Designing a minibinder against a Bacillaceae DnaD domain protein

Target, a DnaD domain protein (possibly a single domain of it): MKEIVEFWDNNGFGFSNVNAKQRLLSWLDHSIFLQPKGVILKAMNIACANNKRKLSYVVGILKNWEMTPYRP

Starting binder, 77 residues: SPLTPAERMERMHRVHDLIDTLPEKVANRIEEILDAMEAEDLAELFDRLGKEPTIEKLEKILAENFGIEVDLEALAN

The site is mostly helical. It offers the target's hydrophobic Tyr57 and Ile61 beside tiny Gly60, polar Ser56 and Asn64, and positively charged Arg23, Lys52 and Lys54, the two lysines lying in a loop. The binder meets it with three helices.

All structures and binding outcomes here are predicted by computer, not measured. Each mutant changes binder residues in the best design so far, and its changes are kept only if it outperforms that design.

1. Q: His16 in helix 1 lies against target Lys52, Ser56 and Tyr57 and hydrogen-bonds to Ser56. Asp35 in helix 2 touches target Leu55 and bonds to Arg23 and the Ser56 backbone. What does His16→Val + Asp35→Met do?
A: It underperforms badly in silico, and the binder cannot be placed reliably. Losing two side-chain hydrogen bonds to target Ser56 is a plausible cause.

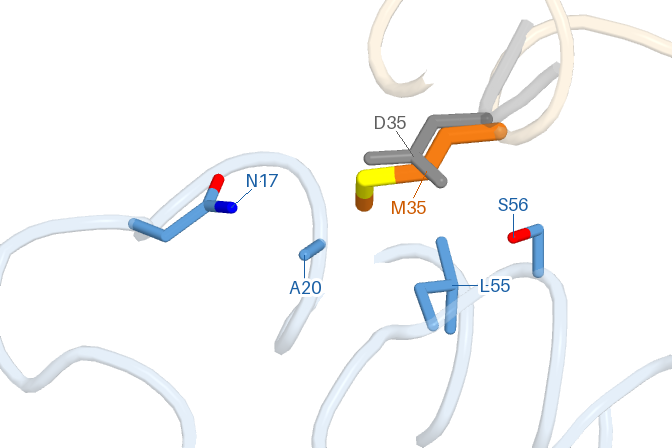
Asp35→Met overlaid on the earlier pose, with the old side chain gray, the new one orange, and target residues including Leu55 and Ser56 blue. Here and below, any dashes link polar atoms that lie close in one sampled model; only those that persist from model to model count as bonds in the text.

2. Q: Pro5, early in helix 1, touches target Thr68 and makes a backbone hydrogen bond with Asn64, while binder His16 bonds to target Ser56. How does Pro5→Gln + His16→Ile fare?
A: This mutant underperforms, with no dependable binding position. Isoleucine's side chain cannot hydrogen-bond, which may contribute.

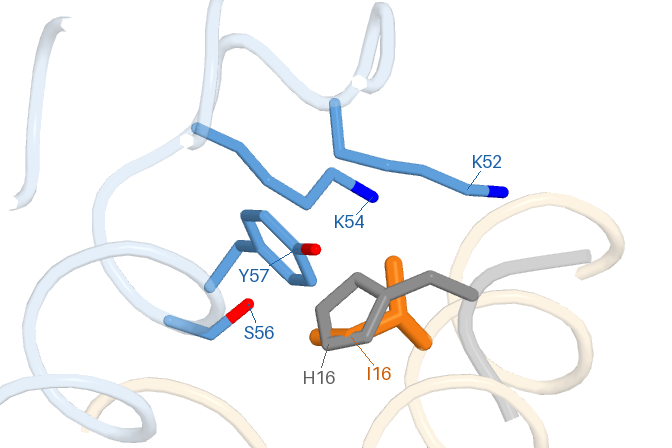
His16→Ile beside target Lys52, Lys54, Ser56 and Tyr57.

3. Q: Pro5 meets target Asn64 and Thr68, and His13 in helix 1 rests against target Asn50 and Tyr57, bonding to the latter. What about Pro5→Gln + His13→Asp?
A: It outperforms the start in silico, and both changes are kept. Gln5 retains the backbone bond, packs against target Asn64 and Trp65, and bonds to Thr68. Asp13 still bonds to target Tyr57, and its charge may suit the nearby lysines. Since mutant 2 also carries Gln5, Ile16 looks the likelier liability there.

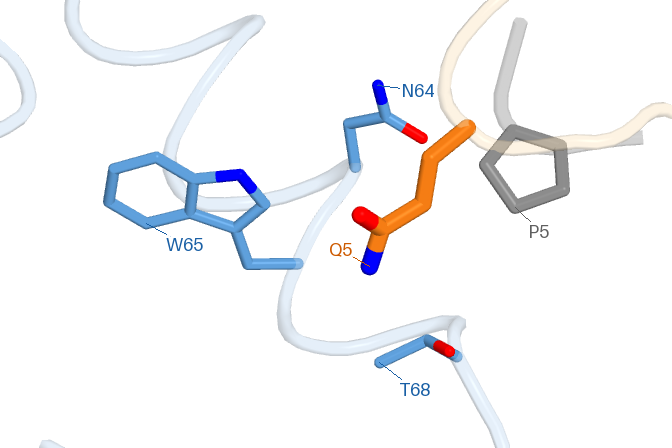
Pro5→Gln beside target Asn64, Trp65 and Thr68.

4. Q: Arg8 in helix 1 leans on target Asn64, and Glu31 in helix 2 touches target Lys54 and bonds to Ser56. What follows from Arg8→Leu + Glu31→Met?
A: The pair underperforms by a wide margin and yields no trustworthy complex. Hydrophobic replacements probably suit these polar partners poorly.

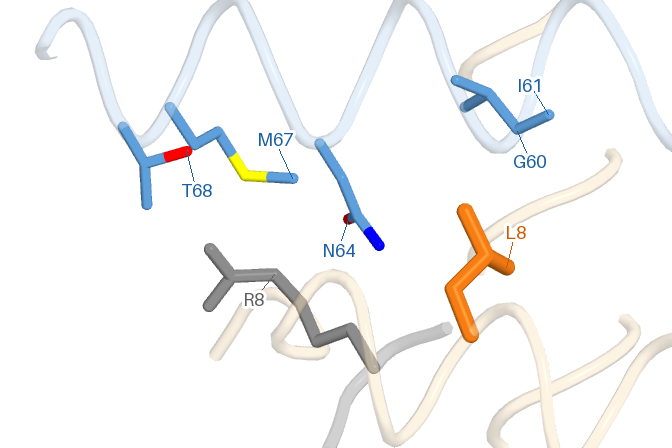
Arg8→Leu near target Asn64, Met67 and Thr68.

5. Q: His16 contacts target Lys52, Ser56 and Tyr57, whereas Ile19, a turn further along, has no steady partner. How does His16→Thr + Ile19→Phe compare?
A: It underperforms heavily, and its placement is uncertain. Threonine may be too short to replace histidine's ring, though the bulkier Phe19 could also disturb the binder.

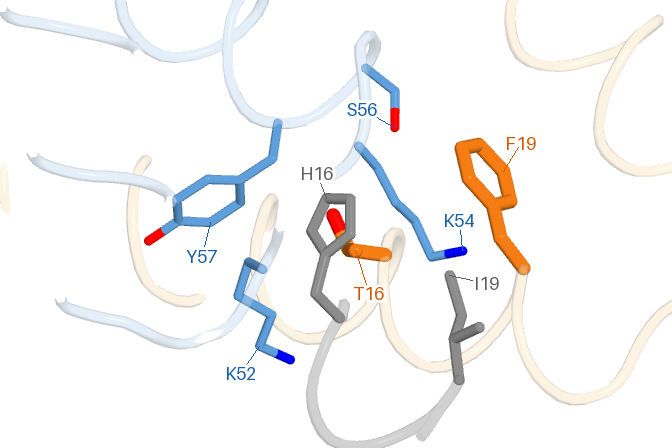
His16→Thr + Ile19→Phe with target Lys52, Lys54, Ser56 and Tyr57.

6. Q: Gln5 engages target Asn64, Trp65 and Thr68, and binder His16 bonds to target Ser56. What happens with Gln5→Glu + His16→Trp?
A: The mutant roughly ties in silico and is not kept. Glu5 bonds to target Trp65. Trp16 keeps the bond to target Ser56 and also reaches Lys54, while binder Asp20 switches its salt bridge from target Lys52 to Lys54. Another hydrogen-bonding ring seems tolerable, at least in this pairing.

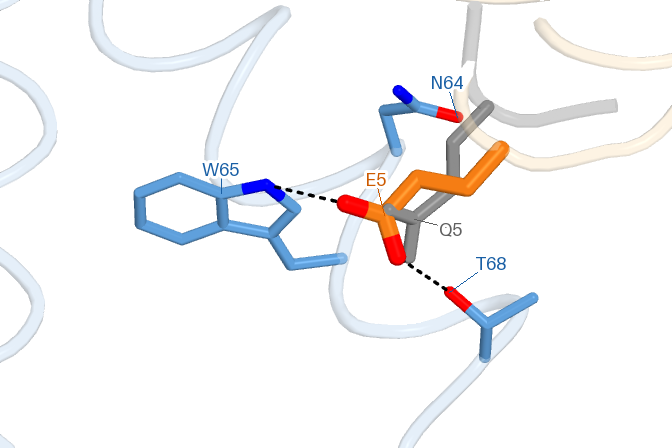
Gln5→Glu beside target Asn64, Trp65 and Thr68.

7. Q: Phe46 in helix 3 only grazes target Gly60 and Ser56, the serine that binder His16 bonds to. Where does His16→Ile + Phe46→Tyr land?
A: It underperforms. The binder shifts, Tyr46 finds no steady contact, and Ile16 packs against target Lys52, Ser56 and Tyr57 without the hydrogen bond. Packing alone may be insufficient here.

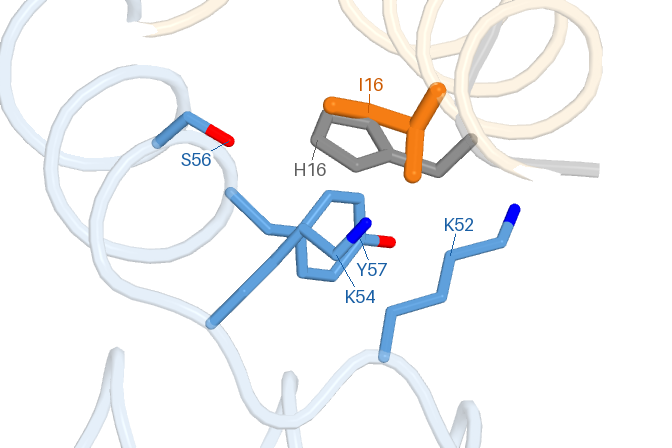
His16→Ile among target Lys52, Lys54, Ser56 and Tyr57.

8. Q: Glu31 meets target Lys54 and Ser56, and Leu42 in helix 3 rests on target Ser56 and Val59. What does Glu31→Gln + Leu42→Thr do?
A: Predicted binding is about level, so neither change is kept. Gln31 preserves glutamate's contacts, while Thr42 loses steady touch with the target. Neither the charge at 31 nor leucine's packing appears essential.

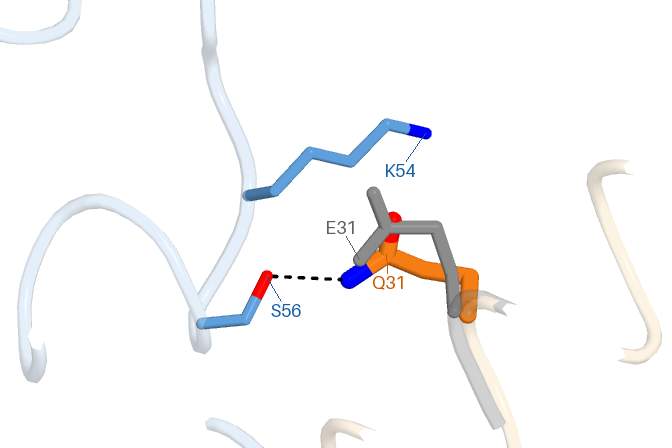
Glu31→Gln beside target Lys54 and Ser56.

9. Q: In helix 1, Met9 nestles against target Tyr57 and Ile61, and Asp20 forms a salt bridge with target Lys52. What about Met9→Asn + Asp20→Gln?
A: It underperforms sharply. Asn9 bonds to target Asn64, and Gln20 to the backbone of target Asn51. These bonds probably fail to repay the lost hydrophobic packing and charge pairing.

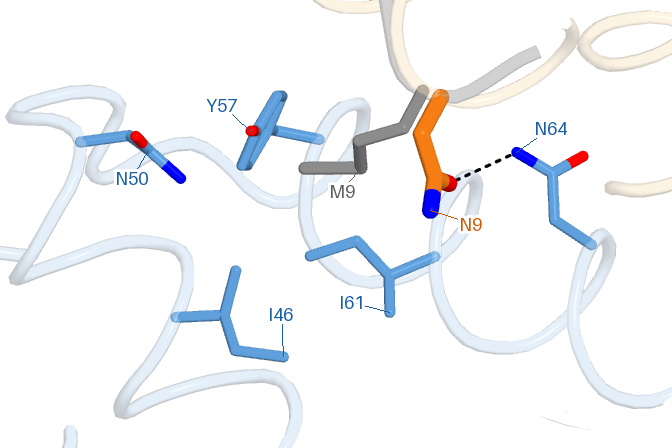
Met9→Asn near target Tyr57, Ile61 and Asn64.

10. Q: Asp20 pairs with target Lys52, and Leu34 in helix 2 lies against target Ser56. How does Asp20→Lys + Leu34→Asn fare?
A: This mutant greatly underperforms, with no convincing docked arrangement. Lys20 likely repels the target's lysines, and Asn34 may weaken packing.

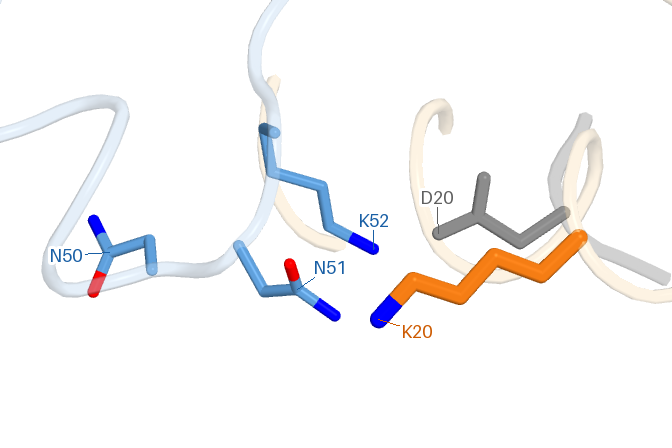
Asp20→Lys overlaid on the earlier pose, near target Asn50, Asn51 and Lys52.

11. Q: Met9 sits on target Tyr57 and Ile61, while Ala36 in helix 2 brushes target Arg23. What comes of Met9→Val + Ala36→Gln?
A: It underperforms in silico. Val9 only skims target Asn64, and Gln36 remains marginal. Valine seems too short to reach methionine's partners.

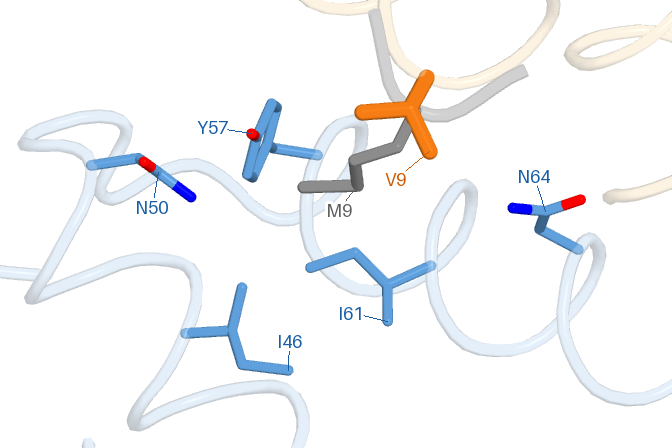
Met9→Val near target Tyr57, Ile61 and Asn64.

12. Q: Asp17 in helix 1 forms a salt bridge with target Lys52, and Ala36 scarcely reaches target Arg23. How does Asp17→Gln + Ala36→Tyr compare?
A: The pair underperforms severely and cannot be positioned with confidence. The lost charge, tyrosine's bulk or both could be responsible.

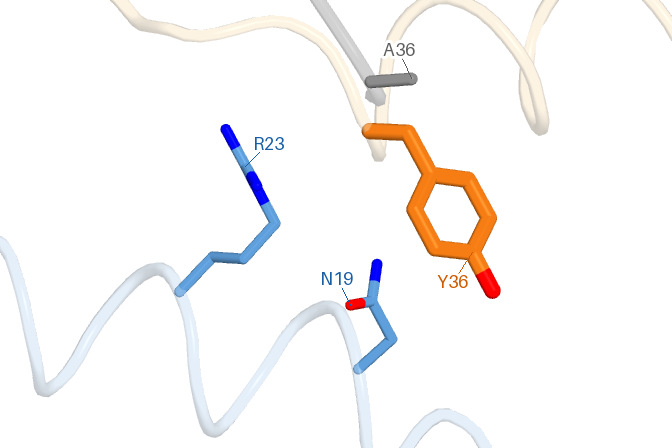
Ala36→Tyr beside target Asn19 and Arg23.

13. Q: With Met9 on target Tyr57 and Ile61, and Glu31 on target Lys54 and Ser56, what does Met9→Ile + Glu31→Asn do?
A: It underperforms. Ile9 makes only glancing contacts, and Asn31 touches target Lys54 but loses the Ser56 bond. Both side chains are shorter than before, suggesting that reach matters.

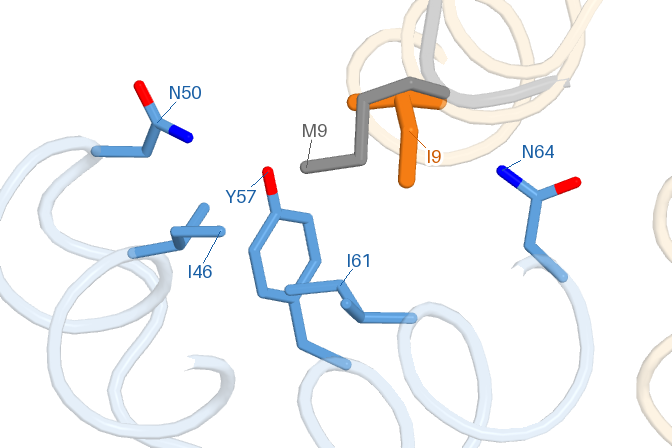
Met9→Ile near target Tyr57, Ile61 and Asn64.

14. Q: Asp35 contacts target Arg23, Leu55 and Ser56, and Glu38, in the following loop, grazes target Arg23. What happens with Asp35→Ser + Glu38→Leu?
A: It outperforms in silico and becomes the best design so far. Ser35 keeps only the backbone bond with target Arg23, and Leu38 has no steady partner, but binder Glu31 gains bonds to the backbone of target Leu55 and Ser56. A smaller, uncharged neighbour may let Glu31 settle there, though neither change is tested alone.

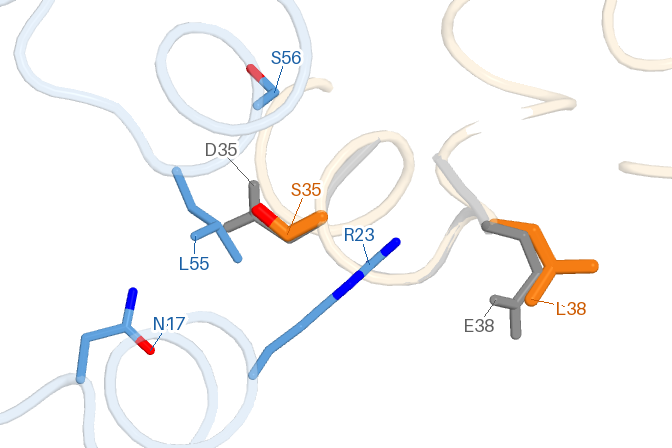
Asp35→Ser + Glu38→Leu with target Arg23, Leu55 and Ser56.

15. Q: Asp13 touches and bonds to target Tyr57, and Leu34 rests on target Ser56. Where does Asp13→Trp + Leu34→Gln land?
A: It underperforms by far, leaving the binding position unresolved. Tryptophan may crowd target Tyr57, and a polar residue at binder position 34 is again suspect.

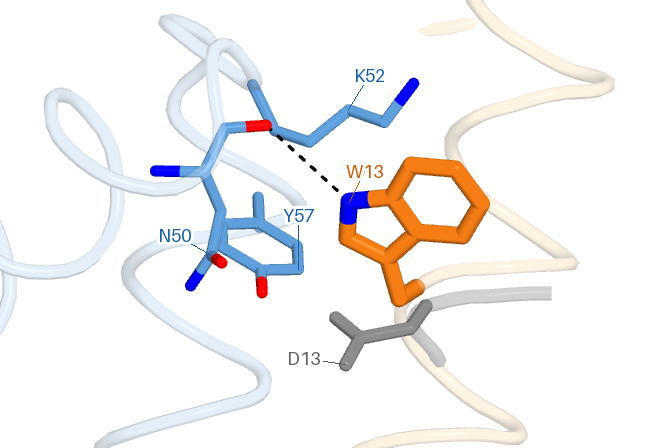
Asp13→Trp near target Asn50, Lys52 and Tyr57.

16. Q: Met9 and His16 both lie against target Tyr57, and also meet target Ile61 and Ser56 respectively. What about Met9→Glu + His16→Thr?
A: The mutant underperforms steeply, and no reliable complex emerges. A charge facing the hydrophobic patch probably compounds the loss of histidine's ring.

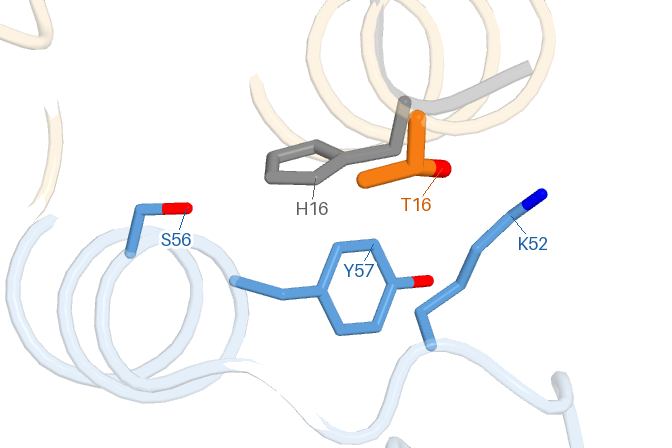
His16→Thr overlaid on the earlier pose, beside target Lys52, Ser56 and Tyr57.

17. Q: Met12 in helix 1 covers target Tyr57, Gly60 and Ile61, while Leu38 in the binder's loop has no steady contact. How does Met12→Ile + Leu38→Pro fare?
A: It outperforms in silico, and both changes carry forward. Ile12 covers target Tyr57 and Gly60, Pro38 brushes target Arg23, and binder His16 gains a bond to the backbone of target Tyr57. Isoleucine may fit snugly over the glycine, or proline may stiffen the loop.

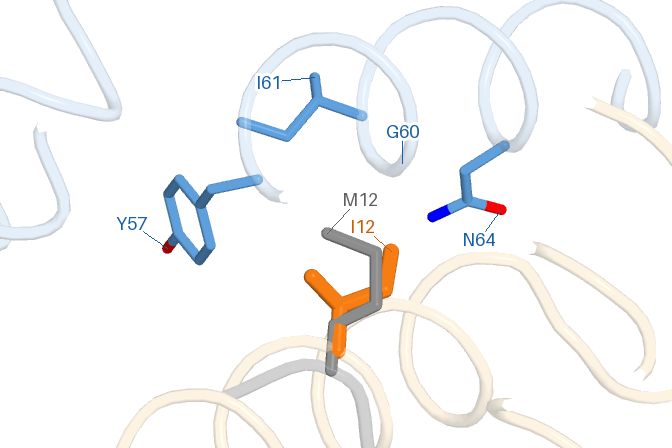
Met12→Ile beside target Tyr57, Gly60, Ile61 and Asn64.

18. Q: Ile12 lies on target Tyr57 and Gly60, and His16 touches target Lys52 and bonds to Ser56 and Tyr57. What does Ile12→Phe + His16→Tyr do?
A: It underperforms badly. Both rings keep the old contacts, so those do not explain the drop. Added bulk may unsettle their neighbours: binder Glu31 loses its bonds to the target backbone, and binder Asp20 moves from target Lys52 to Lys54.

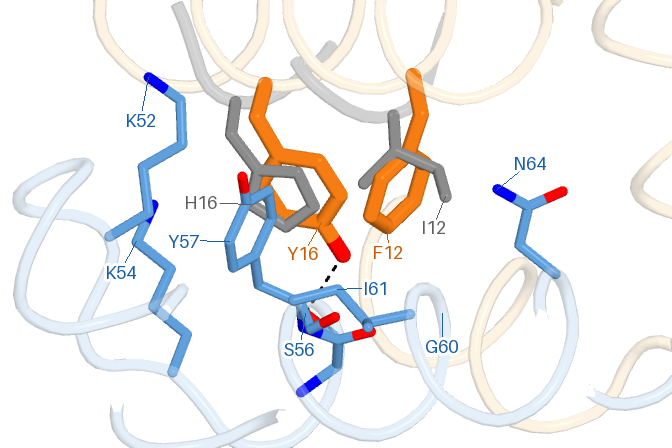
Ile12→Phe + His16→Tyr with target Lys52, Lys54, Ser56, Tyr57 and Gly60.

The overall best is mutant 17, which far outperforms the start in silico and has a confidently predicted interface. It carries Pro5→Gln + Met12→Ile + His13→Asp + Asp35→Ser + Glu38→Pro.

Final binder: SPLTQAERMERIDRVHDLIDTLPEKVANRIEEILSAMPAEDLAELFDRLGKEPTIEKLEKILAENFGIEVDLEALAN

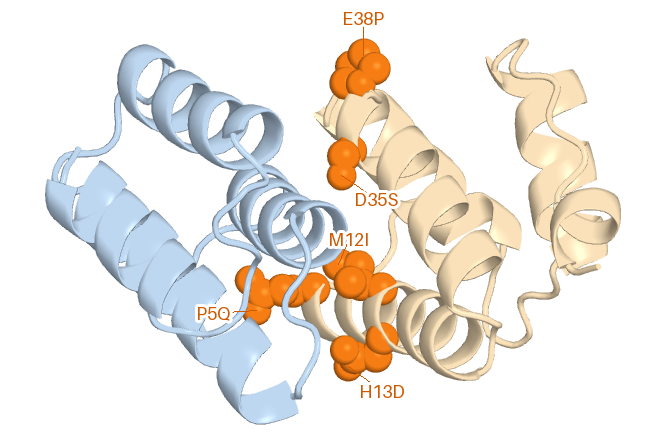
The final complex, with the target pale blue, the binder pale orange, and side chains that differ from the start as orange spheres.

What does this target want? Because changes come in pairs, preferences at single positions are inferences. The predictions favor an interface carried by helix 1, with a long hydrophobic Met9 on target Tyr57 and Ile61, a compact Ile12 over target Gly60, and a hydrogen-bonding His16 at target Ser56 and Tyr57. Around these, polar Gln5 and Arg8 meet target Asn64 and Thr68, Asp13 bonds to target Tyr57, and acidic Asp17 and Asp20 pair with target Lys52.

On helix 2, they favor a polar side chain at 31 long enough to reach target Ser56, leucine at 34 and a small serine at 35, followed by proline at loop position 38. They disfavor shorter or polar residues at binder position 9, valine, isoleucine or threonine at 16, larger rings at 12 and 16 together, polar residues at 34, and loss of the acids facing target Lys52.